# Reading an antibody interface with ribosomal protein eS6

The target is small ribosomal subunit protein eS6: MKIVISDPKTGKSYQIELGEAESKKLIGMKIGDKIDGNLLGLPGYELQITGGSDKDGFPMRRDVTGAGRKKVLLSGPPGFRPKKKGERRRKYVRGNQISEAIVQVNTKITKYGEKPLDEIFKPKEG

The starting binder is an antibody Fv: VH: QVQLVQSGAEVKKPGASVKVSCKASGYTFTDYDIHWVRQAPGQGLEWMGYIDLEEIETKYNEKFKGKATMTSDTSASTAYMELSSLRSDDTAVYYCARGAGPDSLELGYWGQGTTVTVSS VL: DIVMTQSPSTLSASVGDRVTITCKASQSIDDQLAWYQQKPGKAPKLLISDASTLQSGVPSRFSGSGSGTEFTLTISSLQPDDFATYFCQQYFDLPYTFGQGTKLEIK

Backbone model:
Amino acid sequence: MKIVISDPKTGKSYQIELGEAESKKLIGMKIGDKIDGNLLGLPGYELQITGGSDKDGFPMRRDVTGAGRKKVLLSGPPGFRPKKKGERRRKYVRGNQISEAIVQVNTKITKYGEKPLDEIFKPKEG
Amino acid sequence: QVQLVQSGAEVKKPGASVKVSCKASGYTFTDYDIHWVRQAPGQGLEWMGYIDLEEIETKYNEKFKGKATMTSDTSASTAYMELSSLRSDDTAVYYCARGAGPDSLELGYWGQGTTVTVSS
Amino acid sequence: DIVMTQSPSTLSASVGDRVTITCKASQSIDDQLAWYQQKPGKAPKLLISDASTLQSGVPSRFSGSGSGTEFTLTISSLQPDDFATYFCQQYFDLPYTFGQGTKLEIK
């Protein structure tokens, strides 16, 4: 499971690849829930889940309850970008709850730790 | 009344190809995905994939990528599945199916099935 | 792939019996499970959606229950028309997968 971390202050994004054990700790969490950065090797940080994608590329939606895939009538993103005013289409989406089917979780920083993310994600020398 | 009417039985030799048709009636064709499901003799059901007729997009079970090609003719309200490079283990009944409702993922309406027999 | 395991593979019963067929998923599928009935030479017929929602025109003696990984189909009083093969199917994730089937035979 990949975690994408968006920094609202800098506009930069970072990625963490979680192992199986760490990924299981996110199962059951929903869009809007907060993650303790200590679980991700980011001491002092707090992240908020903003979305995600399943293994087939279908986006999670906050307004769709549960962890399952559903086909819903959409008027806008995520999952559908209308090309005409008032256009709607039925699209496959994933519910708002993280499950084993989710391969990417999108987050934003809501609290900052002492060490800057650029230092934490700096490649180790040596 | 929703109907899915499939083309007739086919007997083919190994290496040939076959194209099965599924003609829909009684509903707006492009509002629903068409799924394909196979059943080998004496065996269970295998989901092969679907075609999203609104987006003209396909999702295949990985097992059937390169074997099956799903297409459609919207003007004829007909979905197609072509099987290439046929082998004897492709012998099966092939069903087309539609979701129970426009937002449904489970399969509420089924064609009568098309038997494809591959023998030398 | 999500593996769906049905039990039993074959079930012998008499008219009037209460029968139960189980389906286990290899991971949680919430309630995104359907039950189908298939008679020889015919296409499957959808009985139950979303684990427990009975389809229109299906007799009320059929019921479904479960969520997560374990699901049951129950026929409260078996009728002659009910002798068939039953399949569960998950539609939680691609590829969609079916159980291997349960053949319900007359005793």

The site on eS6 spans strands carrying Arg69, Lys71, Val72, Arg89, Arg90, Lys91, Tyr92 and Arg94, along with loops that contribute Asp54, Lys55, Asp56, Phe58 and Gly66 to Gly68. Binder residues take the prefix H: for heavy or L: for light, and unprefixed residues belong to the target. Numbering is sequential along each chain.

All structures and binding effects here are model predictions, so experiments might tell a different story. Each design is made from the best one so far, called the template, and compared with it.

## H:P102D and L:L94K

Are H:P102D and L:L94K together predicted to strengthen binding over the starting template?

Prediction: No, binding weakens sharply. In the template, H:Pro102 rests against Arg90, while L:Leu94 lies against Asp56 and Arg69 and hydrogen-bonds to Lys55 through its backbone. The mutant has no reliable bound structure, so its contacts are unknown. A lysine near Lys55 and Arg69 might be repelled, but either mutation could be responsible. Neither is kept.

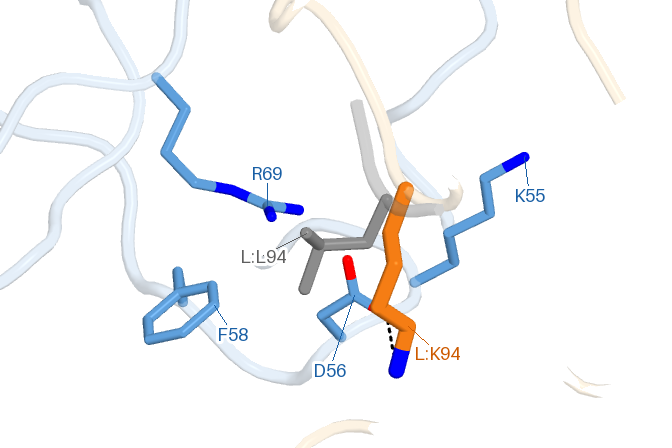
L:L94K is shown with the old side chain in gray, the new one in orange, and target Lys55, Asp56, Phe58 and Arg69 in blue. Here and below, any dashes link polar atoms that lie close in one sampled model; the description keeps to bonds found in a majority of the models.

## L:Q32S

Is the L:Q32S design expected to keep, gain or lose binding?

Prediction: Likely to keep it. L:Gln32 sits against Gly68 and hydrogen-bonds to the Arg69 backbone. The shorter serine only grazes Gly68, while L:Phe92 picks up contact with Ala101. The glutamine's hydrogen bond appears dispensable, but with nothing gained overall, the template stands.

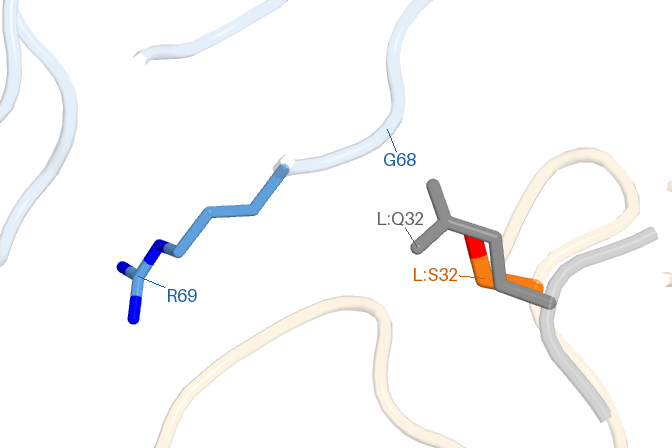
L:Q32S is shown beside target Gly68 and Arg69.

## H:Y50F

Does H:Y50F help or hurt?

Prediction: Neither. Both rings lie against Tyr92, suggesting that the hydroxyl of H:Tyr50 adds little. Elsewhere, L:Phe92 gains a backbone hydrogen bond with Arg69 but leaves Ser99, and L:Gln32 leaves Gly68. The template keeps its tyrosine.

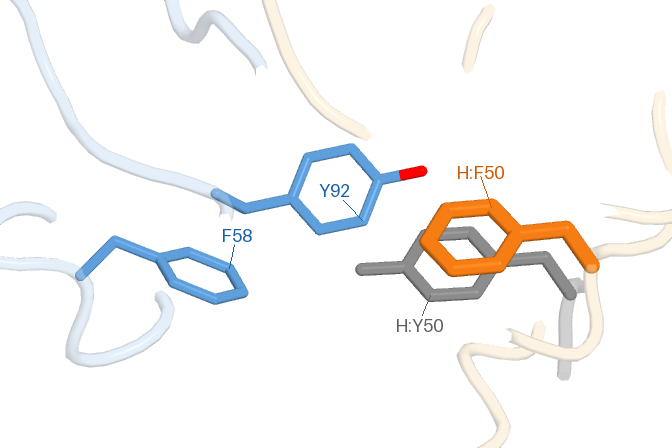
H:Y50F appears with target Phe58 and Tyr92.

## L:D93E

If you tried L:D93E, what would you anticipate for binding?

Prediction: Essentially no change. L:Asp93 forms salt bridges with Lys55, Arg69 and Arg94, but also sits near the negative Asp54 and Asp56. Glutamate keeps only the Lys55 bridge and escapes those like charges, so lost attraction and relieved repulsion may cancel. Neighboring contacts also shuffle, with L:Asp30 losing its hydrogen bond to Ala67 and L:Leu94 gaining one to Asp56. The aspartate stays.

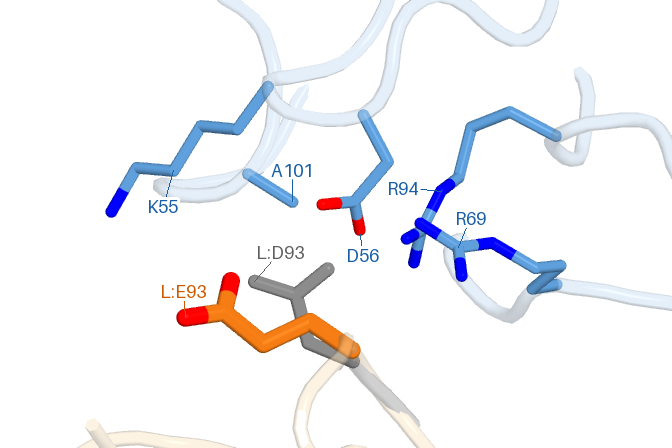
L:D93E is drawn among target Lys55, Asp56, Arg69, Arg94 and Ala101.

## H:P102K

Does H:P102K give stronger predicted binding than the template?

Prediction: No, binding matches the template. Lysine lies against Arg90 just as proline does. Two positive side chains might be expected to repel, but lysine's flexibility may let its charge point away. The mutation is not carried forward.

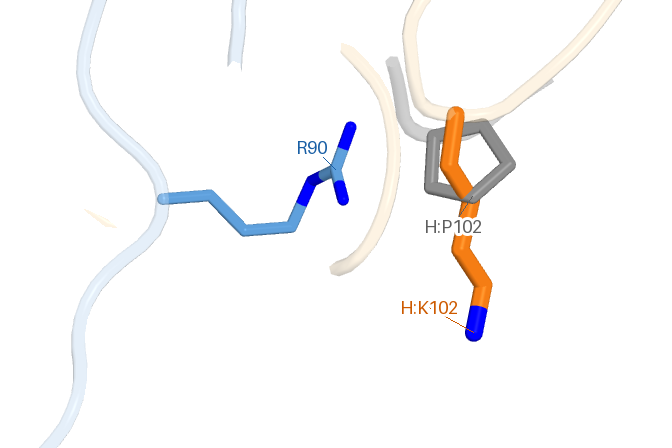
H:P102K is shown next to target Arg90.

## H:I56L and L:Y96E

Should we expect a design with H:I56L and L:Y96E to keep, gain or lose binding?

Prediction: Likely to gain a great deal. L:Tyr96 only brushes Tyr92, whereas glutamate at this CDR-L3 position forms a salt bridge with Arg69. L:Asp93 gives up its own bridge to that arginine, and L:Leu94 gains contact with Phe58. Neither isoleucine nor leucine at H:56 touches the target consistently.

A better-placed partner for Arg69 is a plausible explanation, though neither mutation is tested alone. Both enter the new template.

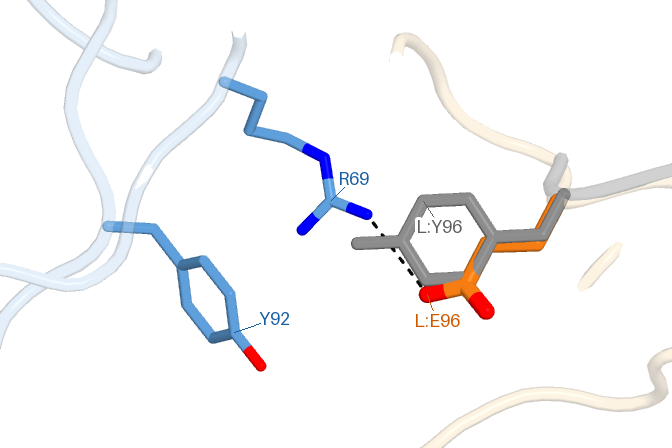
L:Y96E appears with target Arg69 and Tyr92.

## H:P102D and L:Y91K

Does pairing H:P102D with L:Y91K help or hurt?

Prediction: It hurts. H:Asp102 trades proline's packing against Arg90 for a backbone hydrogen bond. H:Asp31 gains one to Arg90 too, but H:Asp103 loses its salt bridge there. L:Lys91 preserves the tyrosine's backbone bond to Arg69, while L:Gln32 loses its bond to that residue.

Crowded acids in CDR-H3 or added positive charge near Arg69 could be the cause, and this pair cannot separate them. Both mutations are dropped.

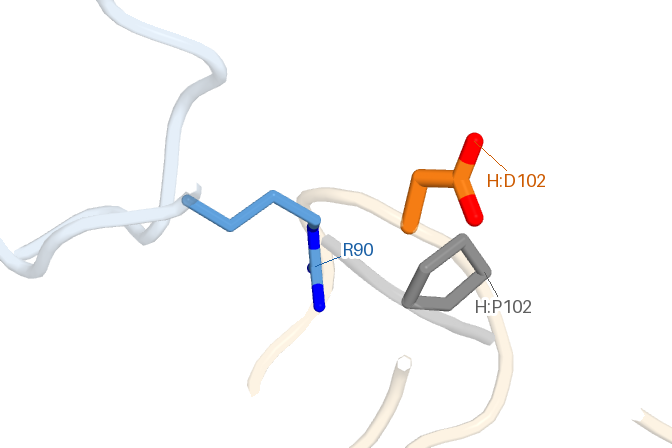
H:P102D is drawn beside target Arg90.

## L:D30E

What would you anticipate for binding with L:D30E?

Prediction: An improvement. L:Asp30 hydrogen-bonds to the backbone of Ala67. Glutamate, one methylene longer, bonds to the backbones of both Ala67 and Gly68 and settles against Gly66 and Ala67. These small residues leave their main chain accessible, which probably rewards the extra reach. Although H:Asp52 loses its salt bridge with Lys71, this design becomes the template.

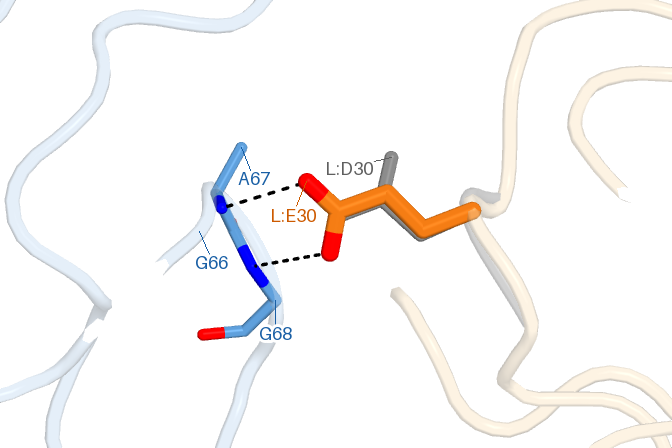
L:D30E is shown alongside target Gly66, Ala67 and Gly68.

## H:Y50A and H:P102L

Do H:Y50A and H:P102L bring stronger predicted binding than the template's?

Prediction: No, binding weakens greatly. Alanine at H:50 loses the ring's contact with Tyr92 and finds no lasting replacement. H:Leu102 still meets Arg90, as proline does, while L:Tyr91 loses its backbone bond to Arg69. Since phenylalanine is tolerated at H:50 and lysine at H:102, the missing ring is the likelier cause, though it is not isolated. The template is unchanged.

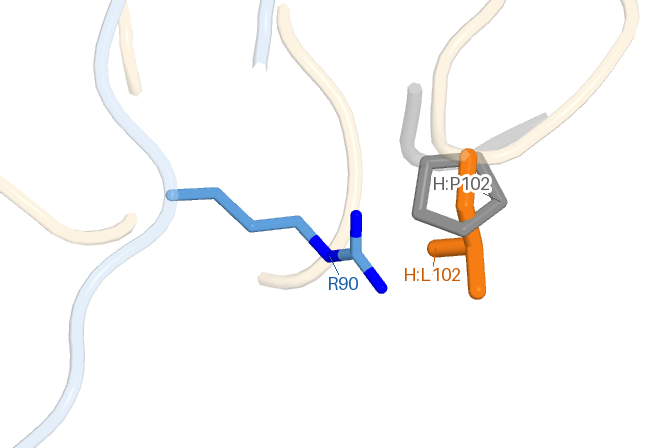
H:P102L appears next to target Arg90.

## L:Y91F

Is L:Y91F expected to preserve, raise or lower binding?

Prediction: Likely to preserve it. L:Tyr91 hydrogen-bonds to Arg69 through its backbone, and phenylalanine does the same. That bond needs no hydroxyl, which probably explains the tie. The template retains tyrosine.

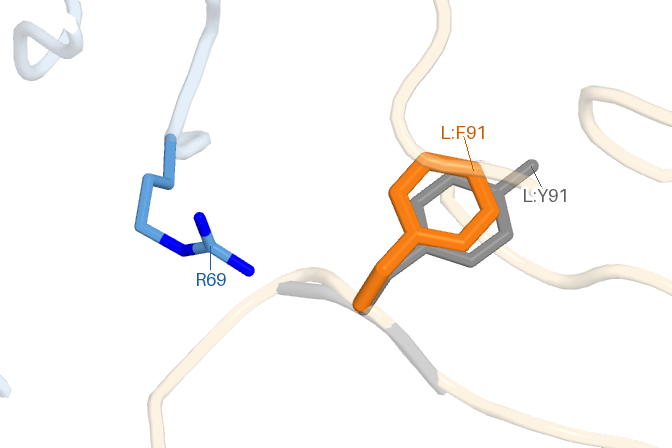
L:Y91F is drawn with target Arg69.

## H:P102K on the current template

Does H:P102K help or hurt now that H:I56L, L:Y96E and L:D30E are in place?

Prediction: Neither. Lysine again takes over proline's contact with Arg90 and adds nothing new. The proline ring seems unnecessary for this contact, but it stays in the template.

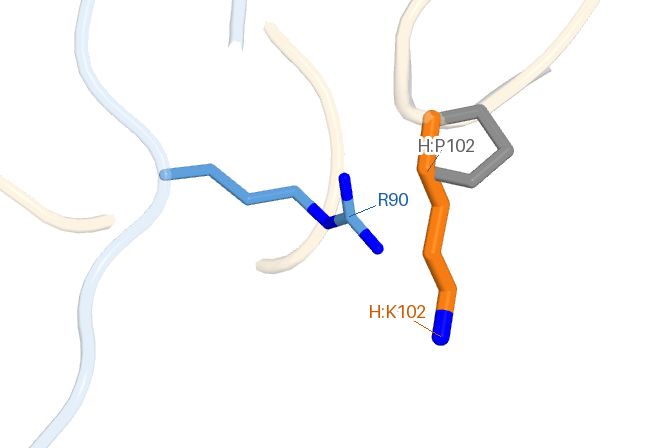
H:P102K is pictured beside target Arg90.

## H:D33Y and H:Y50Q

If you combined H:D33Y with H:Y50Q, what would you expect for binding?

Prediction: A steep decline. H:Asp33 makes a salt bridge with Lys71 and a hydrogen bond to Tyr92. Tyrosine touches both residues but makes neither bond. Glutamine at H:50 only skims Arg69 and Tyr92, losing the ring's packing, and H:Lys59 parts from Phe58. Losing a charge pair and losing an aromatic contact may both matter, in unknown shares. Neither mutation is kept.

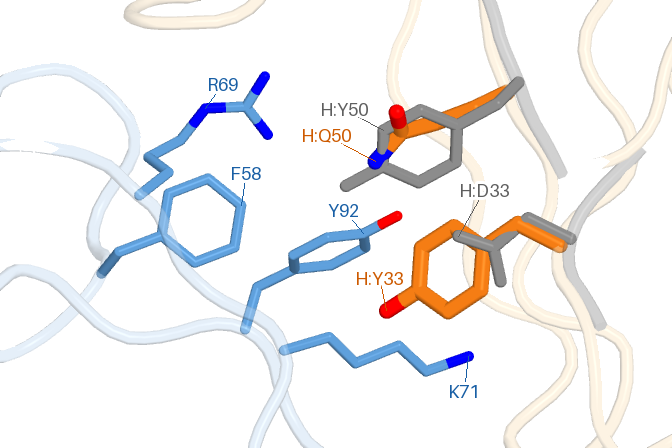
H:D33Y and H:Y50Q are shown with target Phe58, Arg69, Lys71 and Tyr92.

## L:L94H

Is the L:L94H design predicted to bind more strongly than the template?

Prediction: No, binding is far weaker. Histidine retains leucine's backbone bond to Lys55 and its packing against Asp56, Phe58 and Arg69, and even adds hydrogen bonds to Asp56 and Arg69. Nearby, H:Lys59 exchanges its Phe58 contact for a salt bridge with Asp56, and H:Leu105 leaves Arg69.

These contacts alone do not explain so large a drop. Perhaps burying a polar ring costs more than its hydrogen bonds repay. Leucine stays.

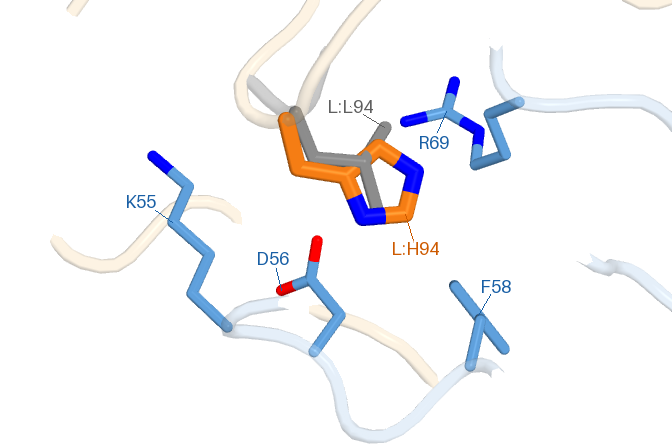
L:L94H appears among target Lys55, Asp56, Phe58 and Arg69.

## H:D103L

Would you expect H:D103L to keep, gain or lose binding?

Prediction: Likely to gain it. H:Asp103 forms a salt bridge with Arg90, whereas leucine nestles against Lys71, Val72 and Arg90. Valine and the hydrocarbon stems of lysine and arginine plausibly offer it a nonpolar surface. The charges still find partners, as H:Asp31 now pairs with Arg90 and H:Asp52 regains Lys71. L:Glu30 loses its bond to Gly68, but the mutation is carried forward.

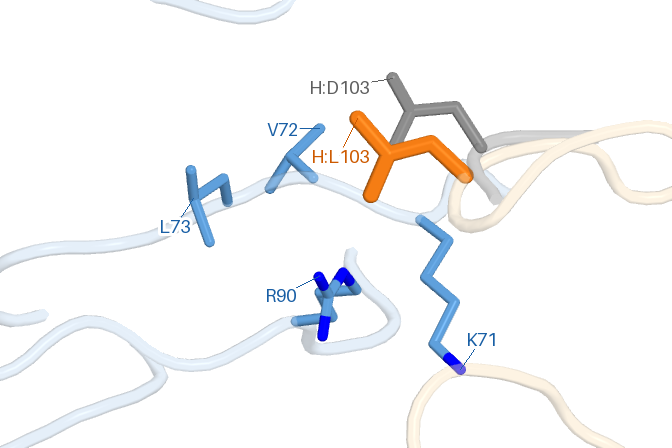
H:D103L is drawn with target Lys71, Val72, Leu73 and Arg90.

## The resulting design

The best design of the series carries H:I56L, H:D103L, L:D30E and L:Y96E: VH: QVQLVQSGAEVKKPGASVKVSCKASGYTFTDYDIHWVRQAPGQGLEWMGYIDLEELETKYNEKFKGKATMTSDTSASTAYMELSSLRSDDTAVYYCARGAGPLSLELGYWGQGTTVTVSS VL: DIVMTQSPSTLSASVGDRVTITCKASQSIEDQLAWYQQKPGKAPKLLISDASTLQSGVPSRFSGSGSGTEFTLTISSLQPDDFATYFCQQYFDLPETFGQGTKLEIK

Its predicted binding is far better than that of the start, and its interface is modelled with confidence.

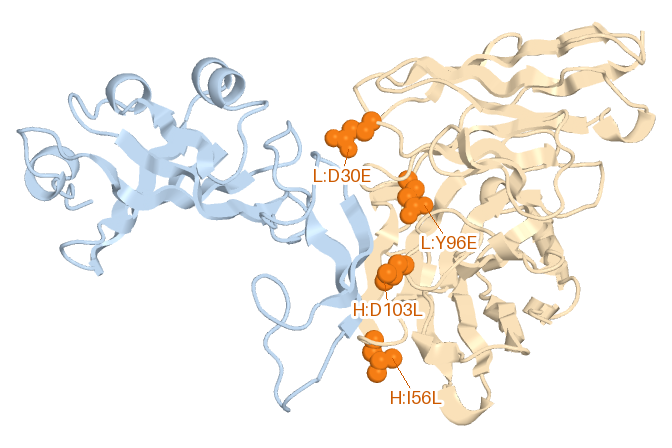
The whole final complex is shown with eS6 in pale blue, the binder in pale orange, and side chains that differ from the start as orange spheres.

## What eS6 wants from a binder

The predictions favor well-placed acids around this largely basic site. H:Asp33 and H:Asp52 pair with Lys71, H:Asp31 and H:Glu54 with Arg90, H:Glu55 with Arg89 and Lys91, and L:Glu96 with Arg69. Either acid serves at L:93, while L:30 does better with glutamate's reach toward the Gly66 to Gly68 loop.

Between those charges, they favor nonpolar packing: leucine at H:103 and L:94, and probably an aromatic ring at H:50 against Tyr92. H:Leu105 and L:Phe92 also make broad contact, though neither is varied. There is some freedom at L:32, L:91 and H:102, which accept serine, phenylalanine and lysine respectively.

The clearest change to avoid is histidine at L:94. Lysine at L:94 or L:91, aspartate or leucine at H:102, tyrosine at H:33 and removal of the H:50 ring all warrant caution, though each appears only in a paired design. Even on this positive surface, the predictions can favor a leucine over an acid, apparently when neighboring residues can satisfy the target's charges.